# Side-chain substitutions in a minibinder against a DUF1871 protein

The target is a DUF1871 domain-containing protein from Enterobacterales, and the sequence shown may be a single domain of it.

Target sequence: MEAFITDIINAWDPMRLAPGRLAPDDEYSSEIKKICQFIQTTEGVNETALAQAIENTFTRAFSDCYKAGEERRIAGEIVDHLIQSS

The binding site is mostly loop, with some helix, and mixes nonpolar and charged side chains. Facing it is a helical minibinder of 94 residues.

Starting design: SFSEEEKELIAVQTRRKILRNQEKINERGFAYVMELVDEVLTNSGEEFRERIKEKLEDAYYNKGISPSGLLMNLVDEAEEAGYYEDIEELYEKL

Computed backbone of the complex, before any changes:
Amino acid sequence: MEAFITDIINAWDPMRLAPGRLAPDDEYSSEIKKICQFIQTTEGVNETALAQAIENTFTRAFSDCYKAGEERRIAGEIVDHLIQSS
Amino acid sequence: SFSEEEKELIAVQTRRKILRNQEKINERGFAYVMELVDEVLTNSGEEFRERIKEKLEDAYYNKGISPSGLLMNLVDEAEEAGYYEDIEELYEKL
């Protein structure tokens, strides 16, 4: 689970840090862990709840340097992968 | 001049430095940001620099954007306009 979420979050790269290419691949590791914990501890995770968890996680980590607005799309990618992997 | 990869690296490294220093930048405040703008936007010309200062003033006073958020906006604007030497100067002064 953490590996595919890392792939999605690093590809998204919301702070434009180029993780795994021009910066270490663990730039978002704390945020990824929190997202994984949310999925593991929340029964019946849906796209809306996950989008809110993503927004909360990145806002807490980066304050107003993080610009919200893409969380629904990213949550959809994660949920789609969870469904296909089950 | 910078290769395309060097341009991207300059922007990435500067963003990382801003994010690592958010608390310090925010404590120094808006005046510090505006001094940095004057010191670093030297290759972009006066018109661009004054336009950026107006945008940062609006973001700070009307939208409540933190000093560190203003510097992230500065990097975005300078990168979009192609002033990578000025972004490198920002990195050096942080």

All structures here are models, and every verdict on binding is a prediction drawn from the modeled interface, not a measurement. Each variant is built on, and compared with, the current lead, which at first is the starting design. Substituted residues always belong to the binder.

## Leucine 19 to glutamate

Leu19, in the binder's first helix, nestles among the target's Met15, Leu17, Phe62 and Cys65. Glutamate here brings a large predicted loss. The complex can no longer be modeled with confidence, probably because a carboxylate gives up its water on entering this nonpolar patch and gets little in return.

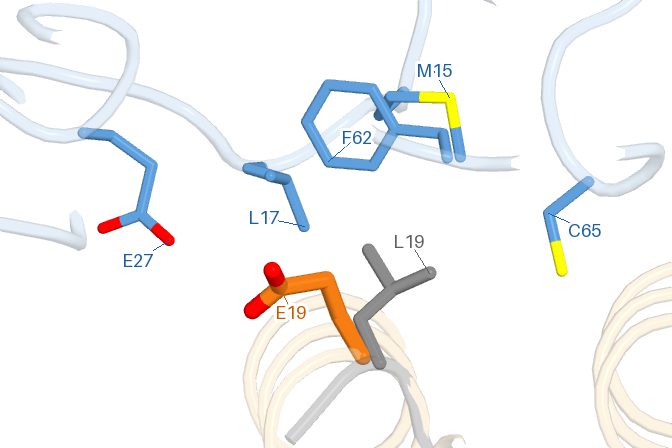
Leucine 19 to glutamate, with the old side chain gray, the new one orange, and target Met15, Leu17, Glu27, Phe62 and Cys65 blue. Here and below, any dashes link polar atoms that lie close in one sampled model; the discussion ignores those that don't recur across predictions.

## Arginine 15 to tryptophan and methionine 72 to tryptophan

Binder Arg15, in the first helix, lies against target Arg16 despite their like charges, while Met72, in the fourth, touches target Cys65. This variant is a far poorer predicted binder. Trp15 still meets target Arg16 and Trp72 reaches target Met15 as well as Cys65, but Leu19 loses Met15. The bulky rings may crowd the patch, though neither can be blamed individually.

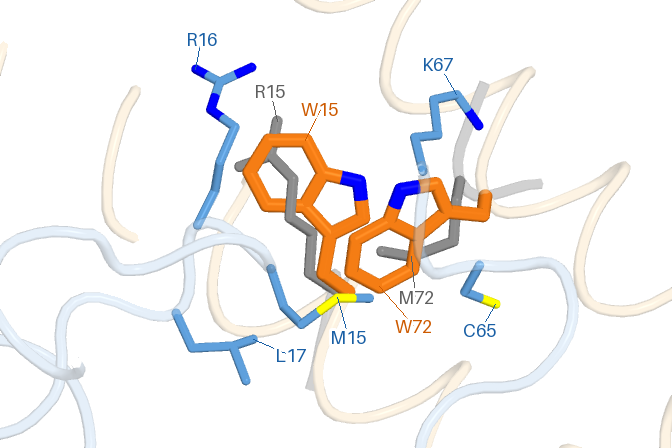
Tryptophan substitutions at 15 and 72, with target Met15, Arg16, Leu17, Cys65 and Lys67.

## Arginine 15 to lysine and leucine 19 to lysine

Lysines replace Arg15, the neighbor of target Arg16, and Leu19, in the nonpolar patch. Predicted binding is sharply reduced. Lys15 hydrogen-bonds to the backbone of target Met15. Lys19 forms salt bridges with target Glu27 and Glu31 but keeps only Phe62 of the patch, and binder Ser66 loses its hydrogen bonds to target Asp64. The new polar contacts apparently cannot repay what is lost.

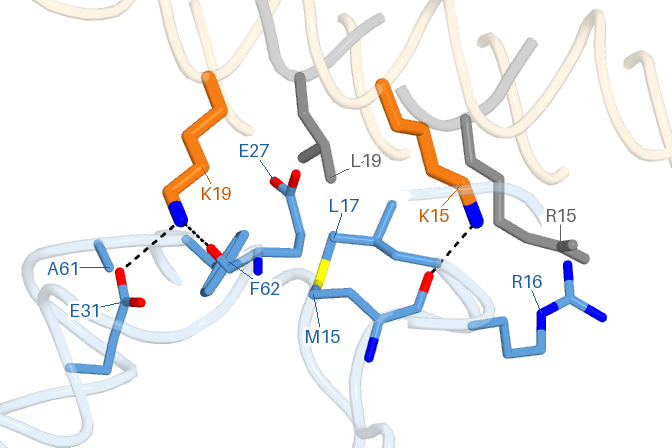
Lysine substitutions at 15 and 19, with target Met15, Arg16, Leu17, Glu27, Glu31 and Phe62.

## Arginine 16 to glutamate and methionine 72 to lysine

The binder's Arg16, in the first helix, touches target Ala23 and forms a salt bridge with Glu27; Met72 rests on target Cys65. The result is a large predicted loss. Glu16 now faces a like charge in Glu27, and Lys72 brings a charged group toward target Met15 and Cys65. Either mismatch could contribute.

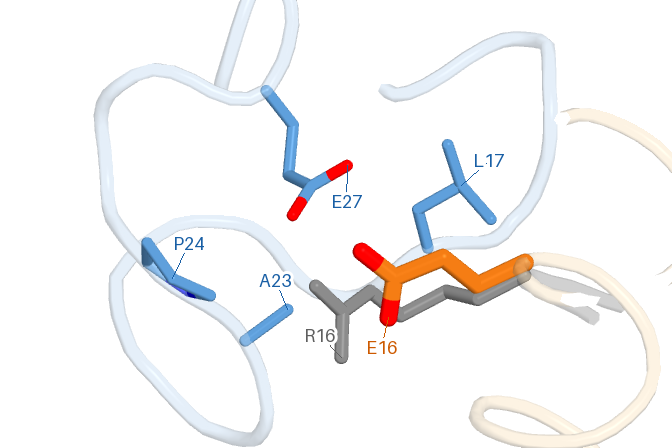
Arginine 16 to glutamate, with target Leu17, Ala23, Pro24 and Glu27.

## Leucine 9 to valine and isoleucine 65 to leucine

Leu9, in the first helix, grazes target Leu22, and Ile65, in a loop, grazes target Asp64. Predicted binding is essentially unchanged, and the starting design remains the current lead. Val9 settles against Leu22 while Leu65 stays peripheral, as might be expected of conservative exchanges at the rim.

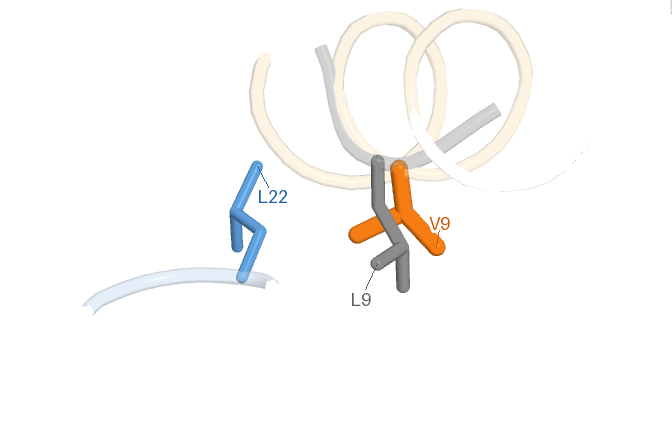
Leucine 9 to valine, with target Leu22.

## Glutamine 22 to arginine and tyrosine 84 to phenylalanine

Gln22, in the first helix, only brushes the target's Ala61, Phe62, Ser63 and Cys65. Tyr84, in the fifth, has no lasting contact with the target. The variant is a better predicted binder and becomes the current lead, carrying both substitutions forward. Arg22 hydrogen-bonds to the backbone of Ala61 and lies along Phe62, whereas Phe84 stays out of contact. The arginine's longer reach is the likelier explanation, although the substitutions are not tested separately.

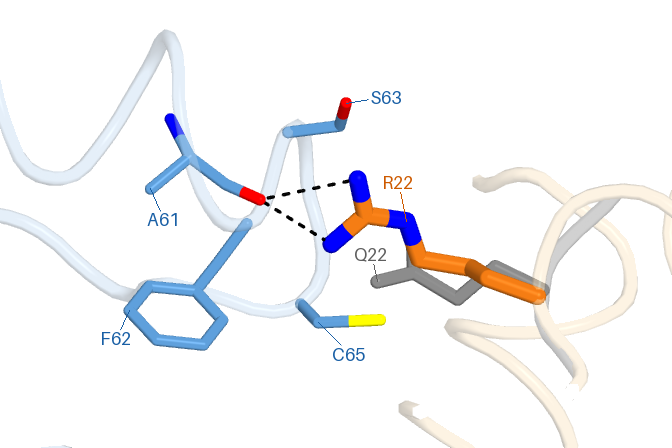
Glutamine 22 to arginine, with target Ala61, Phe62, Ser63 and Cys65.

## Glycine 69 to alanine

Gly69, in the fourth helix, makes only glancing contact with target Asp64 and Cys65. Alanine gives a predicted gain and joins the current lead. Its methyl group fits against both residues, probably filling a small gap; alanine also favors a helix more than glycine does.

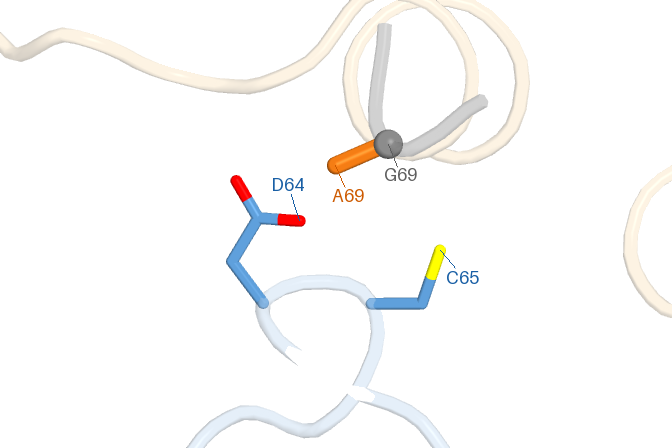
Glycine 69 to alanine, with target Asp64 and Cys65.

## Glutamate 8 to aspartate and leucine 19 to isoleucine

Glu8, in the first helix, forms a salt bridge with target Arg21 and touches Leu22, while Leu19 occupies the nonpolar patch. Predicted binding is reduced. The shorter Asp8 keeps the salt bridge but loses Leu22, and Ile19 keeps target Leu17 and Phe62 but loses Met15 and Cys65. Charge and polarity are preserved, so reach and shape are the likely causes.

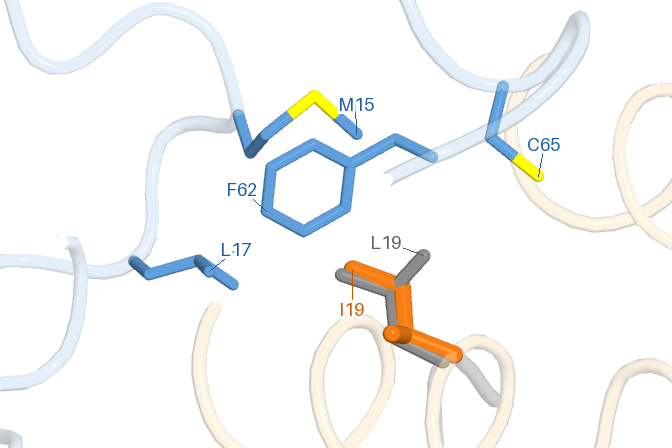
Leucine 19 to isoleucine, with target Met15, Leu17, Phe62 and Cys65.

## Glutamate 8 to leucine and leucine 19 to valine

Here leucine replaces the partner of target Arg21, and valine the leucine in the patch. The predicted loss is large. Leu8 touches target Leu22 but cannot form the salt bridge, and Val19 reaches only Phe62. A new contact between binder Val12 and target Ala18 apparently does not compensate.

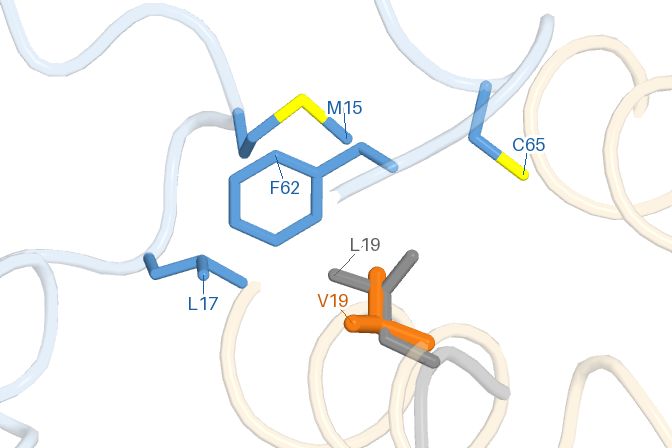
Leucine 19 to valine, with target Met15, Leu17, Phe62 and Cys65.

## Leucine 19 to tyrosine and serine 66 to glutamate

Leu19 changes together with Ser66, a loop residue that hydrogen-bonds to target Asp64. The pair yields a much poorer predicted binder. Tyr19 retains only target Phe62, which binder Arg22 now loses. Glu66 keeps a backbone hydrogen bond to Asp64 and adds a bond to target Ser63, but places its charge beside that of Asp64. Both an oversized ring and repulsion are plausible causes.

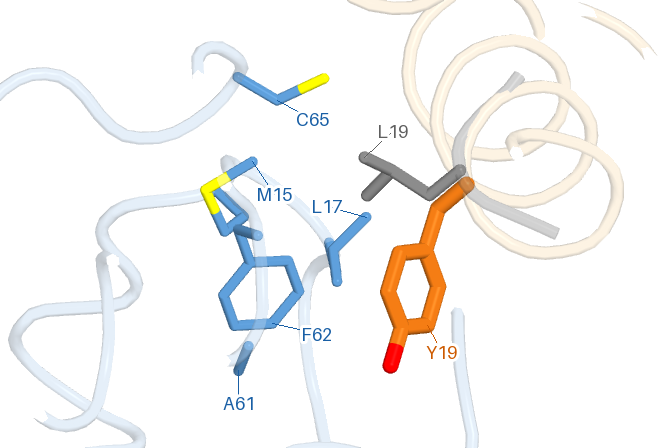
Leucine 19 to tyrosine, with target Met15, Leu17, Ala61, Phe62 and Cys65.

## Arginine 16 to glutamate and alanine 69 to isoleucine

Binder Arg16 pairs with target Glu27, and Ala69 sits against target Asp64 and Cys65. Predicted binding falls steeply, and no reliable arrangement of the complex emerges. Repulsion from Glu27, crowding by the branched isoleucine, or both could be responsible.

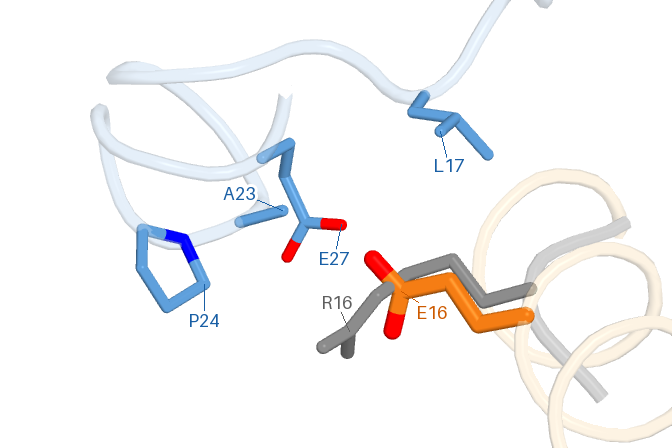
Arginine 16 to glutamate, with target Leu17, Ala23, Pro24 and Glu27.

## Asparagine 73 to arginine

Asn73, in the fourth helix, hydrogen-bonds to target Lys67. Arginine leaves predicted binding about level and is not retained. It finds no stable partner on the target, and binder Asp76 loses its salt bridge to Lys67, suggesting that these links contribute little.

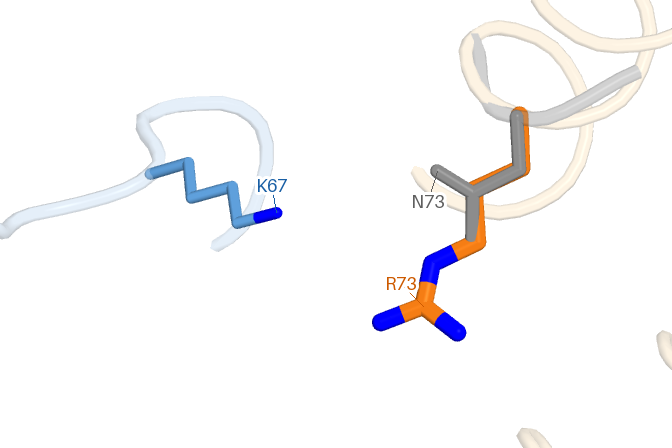
Asparagine 73 to arginine, with target Lys67.

## Glutamate 5 to methionine

Glu5, early in the first helix, skims target Leu22. Methionine makes no appreciable difference to predicted binding. It too only skims Leu22, and so probably buries little extra surface.

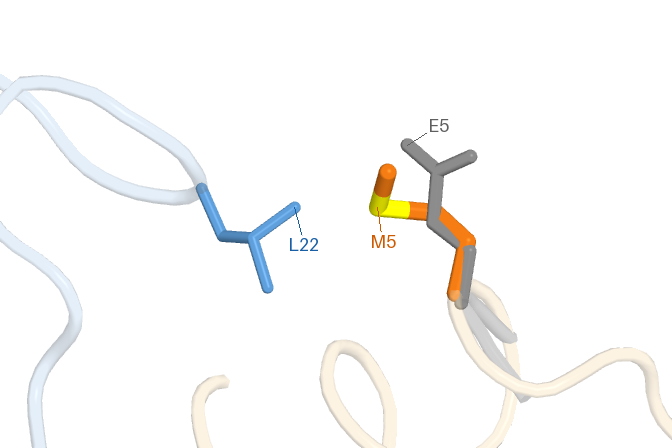
Glutamate 5 to methionine, with target Leu22.

## Glutamate 5 to isoleucine

The same Glu5, at the fringe of target Leu22, now becomes isoleucine. Predicted binding is again unchanged, and the current lead keeps its glutamate. Ile5 does make firmer contact with Leu22, but this edge seems to offer little reward.

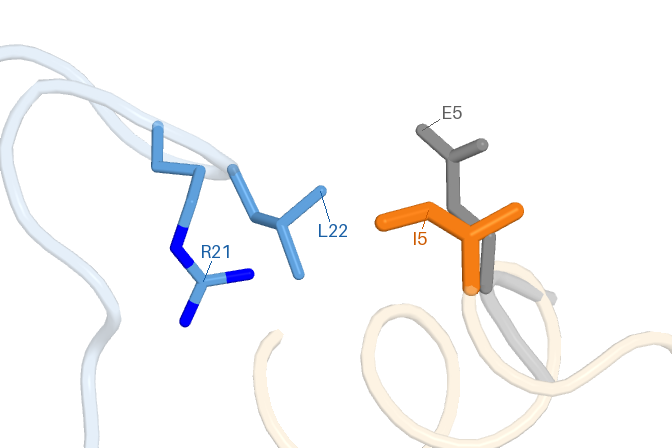
Glutamate 5 to isoleucine, with target Arg21 and Leu22.

## Arginine 22 to lysine

In the current lead, Arg22 bonds to the backbone of target Ala61 and lies against Phe62 and Cys65. The lysine variant is a comparable predicted binder, and arginine stays. Lys22 keeps Phe62 and hydrogen-bonds to target Ser63 instead, while binder Asp76 loses target Lys67. A long, basic side chain seems to matter more than the particular hydrogen bond.

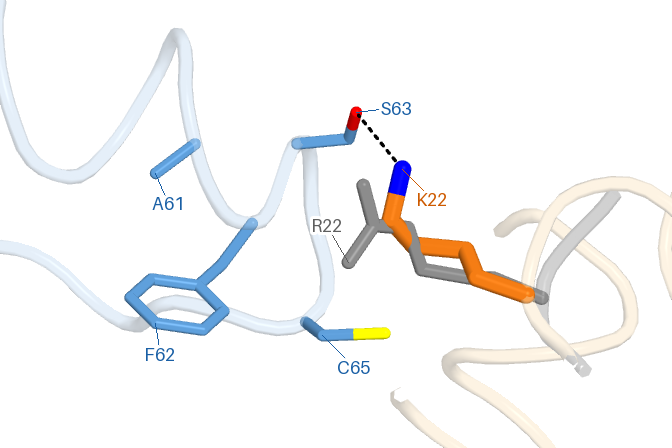
Arginine 22 to lysine, with target Ala61, Phe62, Ser63 and Cys65.

## Arginine 16 to isoleucine and aspartate 76 to histidine

Binder Arg16 pairs with target Glu27, and Asp76, in the fourth helix, with target Arg16 and Lys67. Predicted binding holds steady, and neither substitution is kept. Those salt bridges disappear, as does the bond from Asn73 to target Lys67. However, Ile16 meets target Leu17, binder Arg20 takes over Glu27, and binder Arg15 bonds to the backbone of target Arg16. These replacements probably offset the losses.

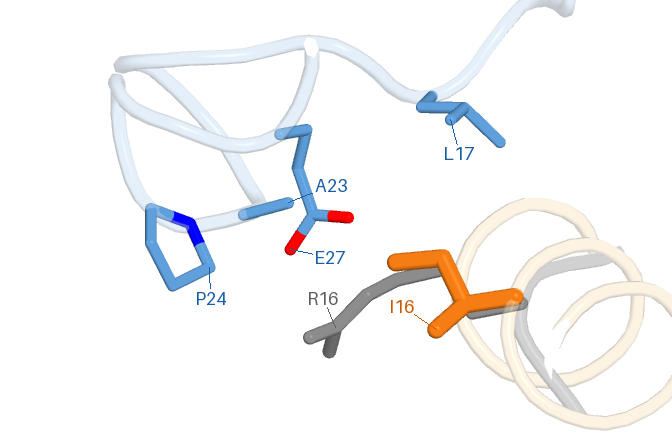
Arginine 16 to isoleucine, with target Leu17, Ala23, Pro24 and Glu27.

## Leucine 9 to methionine

Leu9 rests against target Leu22 in the current lead. Methionine brings neither a predicted gain nor a loss, so leucine remains. Met9 makes the same contact, consistent with a tolerant position, and the bridge from binder Asp76 to target Lys67 again lapses without evident cost.

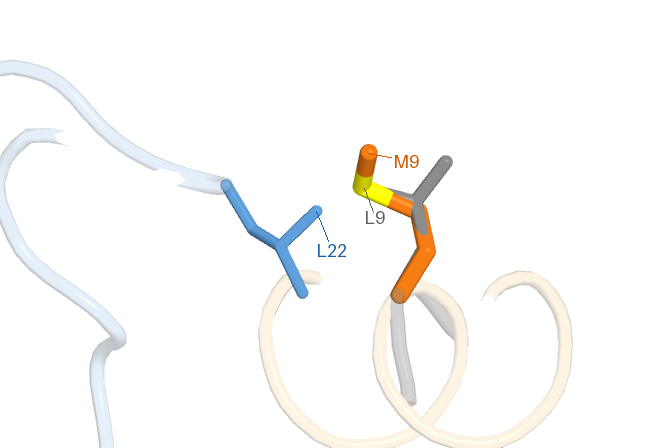
Leucine 9 to methionine, with target Leu22.

## Glutamate 8 to methionine and alanine 69 to lysine

Glu8 engages target Arg21 and Leu22, and Ala69 abuts target Asp64 and Cys65. With both replaced, predicted binding is greatly reduced. Met8 keeps Leu22 but forfeits the salt bridge. Lys69 still touches Asp64 and Cys65, yet binder Met72 loses Cys65, and Asn73 and Asp76 lose target Lys67. The long lysine may displace the fourth helix, though its effect cannot be separated from that of Met8.

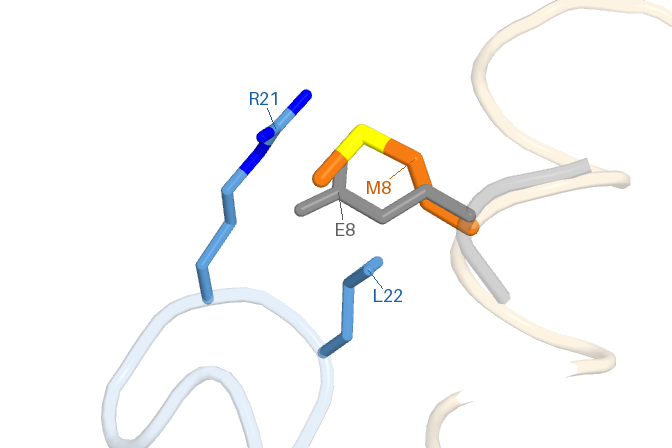
Glutamate 8 to methionine, with target Arg21 and Leu22.

## Arginine 15 to tyrosine

Binder Arg15 lies against the like-charged target Arg16. Tyrosine produces a large predicted loss, and the model gives no trustworthy placement of the binder. The contacts do not explain why, but removing an apparent repulsion is no guarantee of a better predicted binder.

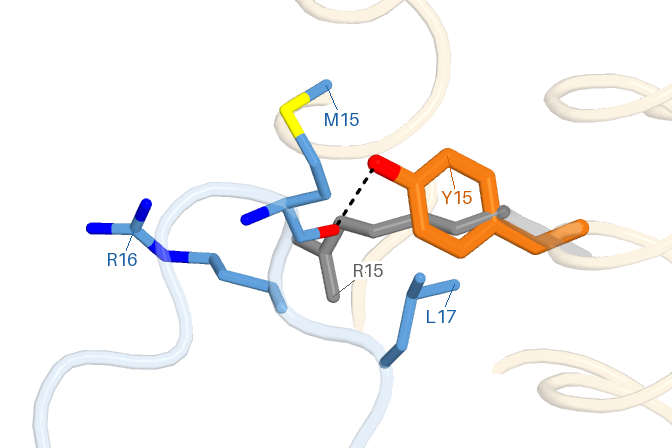
Arginine 15 to tyrosine, with target Met15, Arg16 and Leu17.

## The final design

The best design carries glutamine 22 to arginine, glycine 69 to alanine and tyrosine 84 to phenylalanine. It is a better predicted binder than the starting design, and its interface is modeled with confidence.

Final sequence: SFSEEEKELIAVQTRRKILRNREKINERGFAYVMELVDEVLTNSGEEFRERIKEKLEDAYYNKGISPSALLMNLVDEAEEAGYFEDIEELYEKL

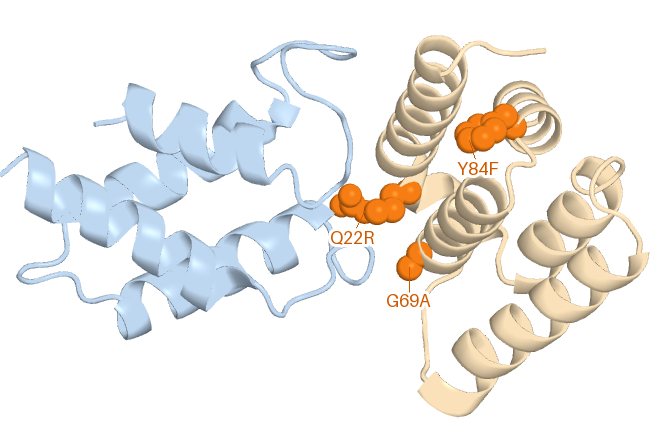
The whole final complex, with the target pale blue, the binder pale orange and the side chains that differ from the start as orange spheres.

## What this target asks of a binder

The predictions favor leucine at binder position 19, against the target's Met15, Leu17, Phe62 and Cys65. Every variant with a charged, beta-branched or aromatic residue there is a poorer predicted binder, although only glutamate is tested alone. Around it, they favor a long, basic side chain at 22, lying along target Phe62, and alanine at 69, against target Asp64 and Cys65. Arginine is best retained at 15, since every variant replacing it shows a large predicted loss.

On the weaker evidence of paired substitutions, the predictions favor keeping Glu8 opposite target Arg21, Ser66 beside target Asp64 and Met72 on target Cys65. They disfavor acidic residues facing target Glu27 or Asp64, and large side chains at 69. The partner for Glu27 need not be binder Arg16, as Arg20 can stand in. Positions 5 and 9, near target Leu22, and the links to target Lys67 tolerate the substitutions tried but yield no predicted gain.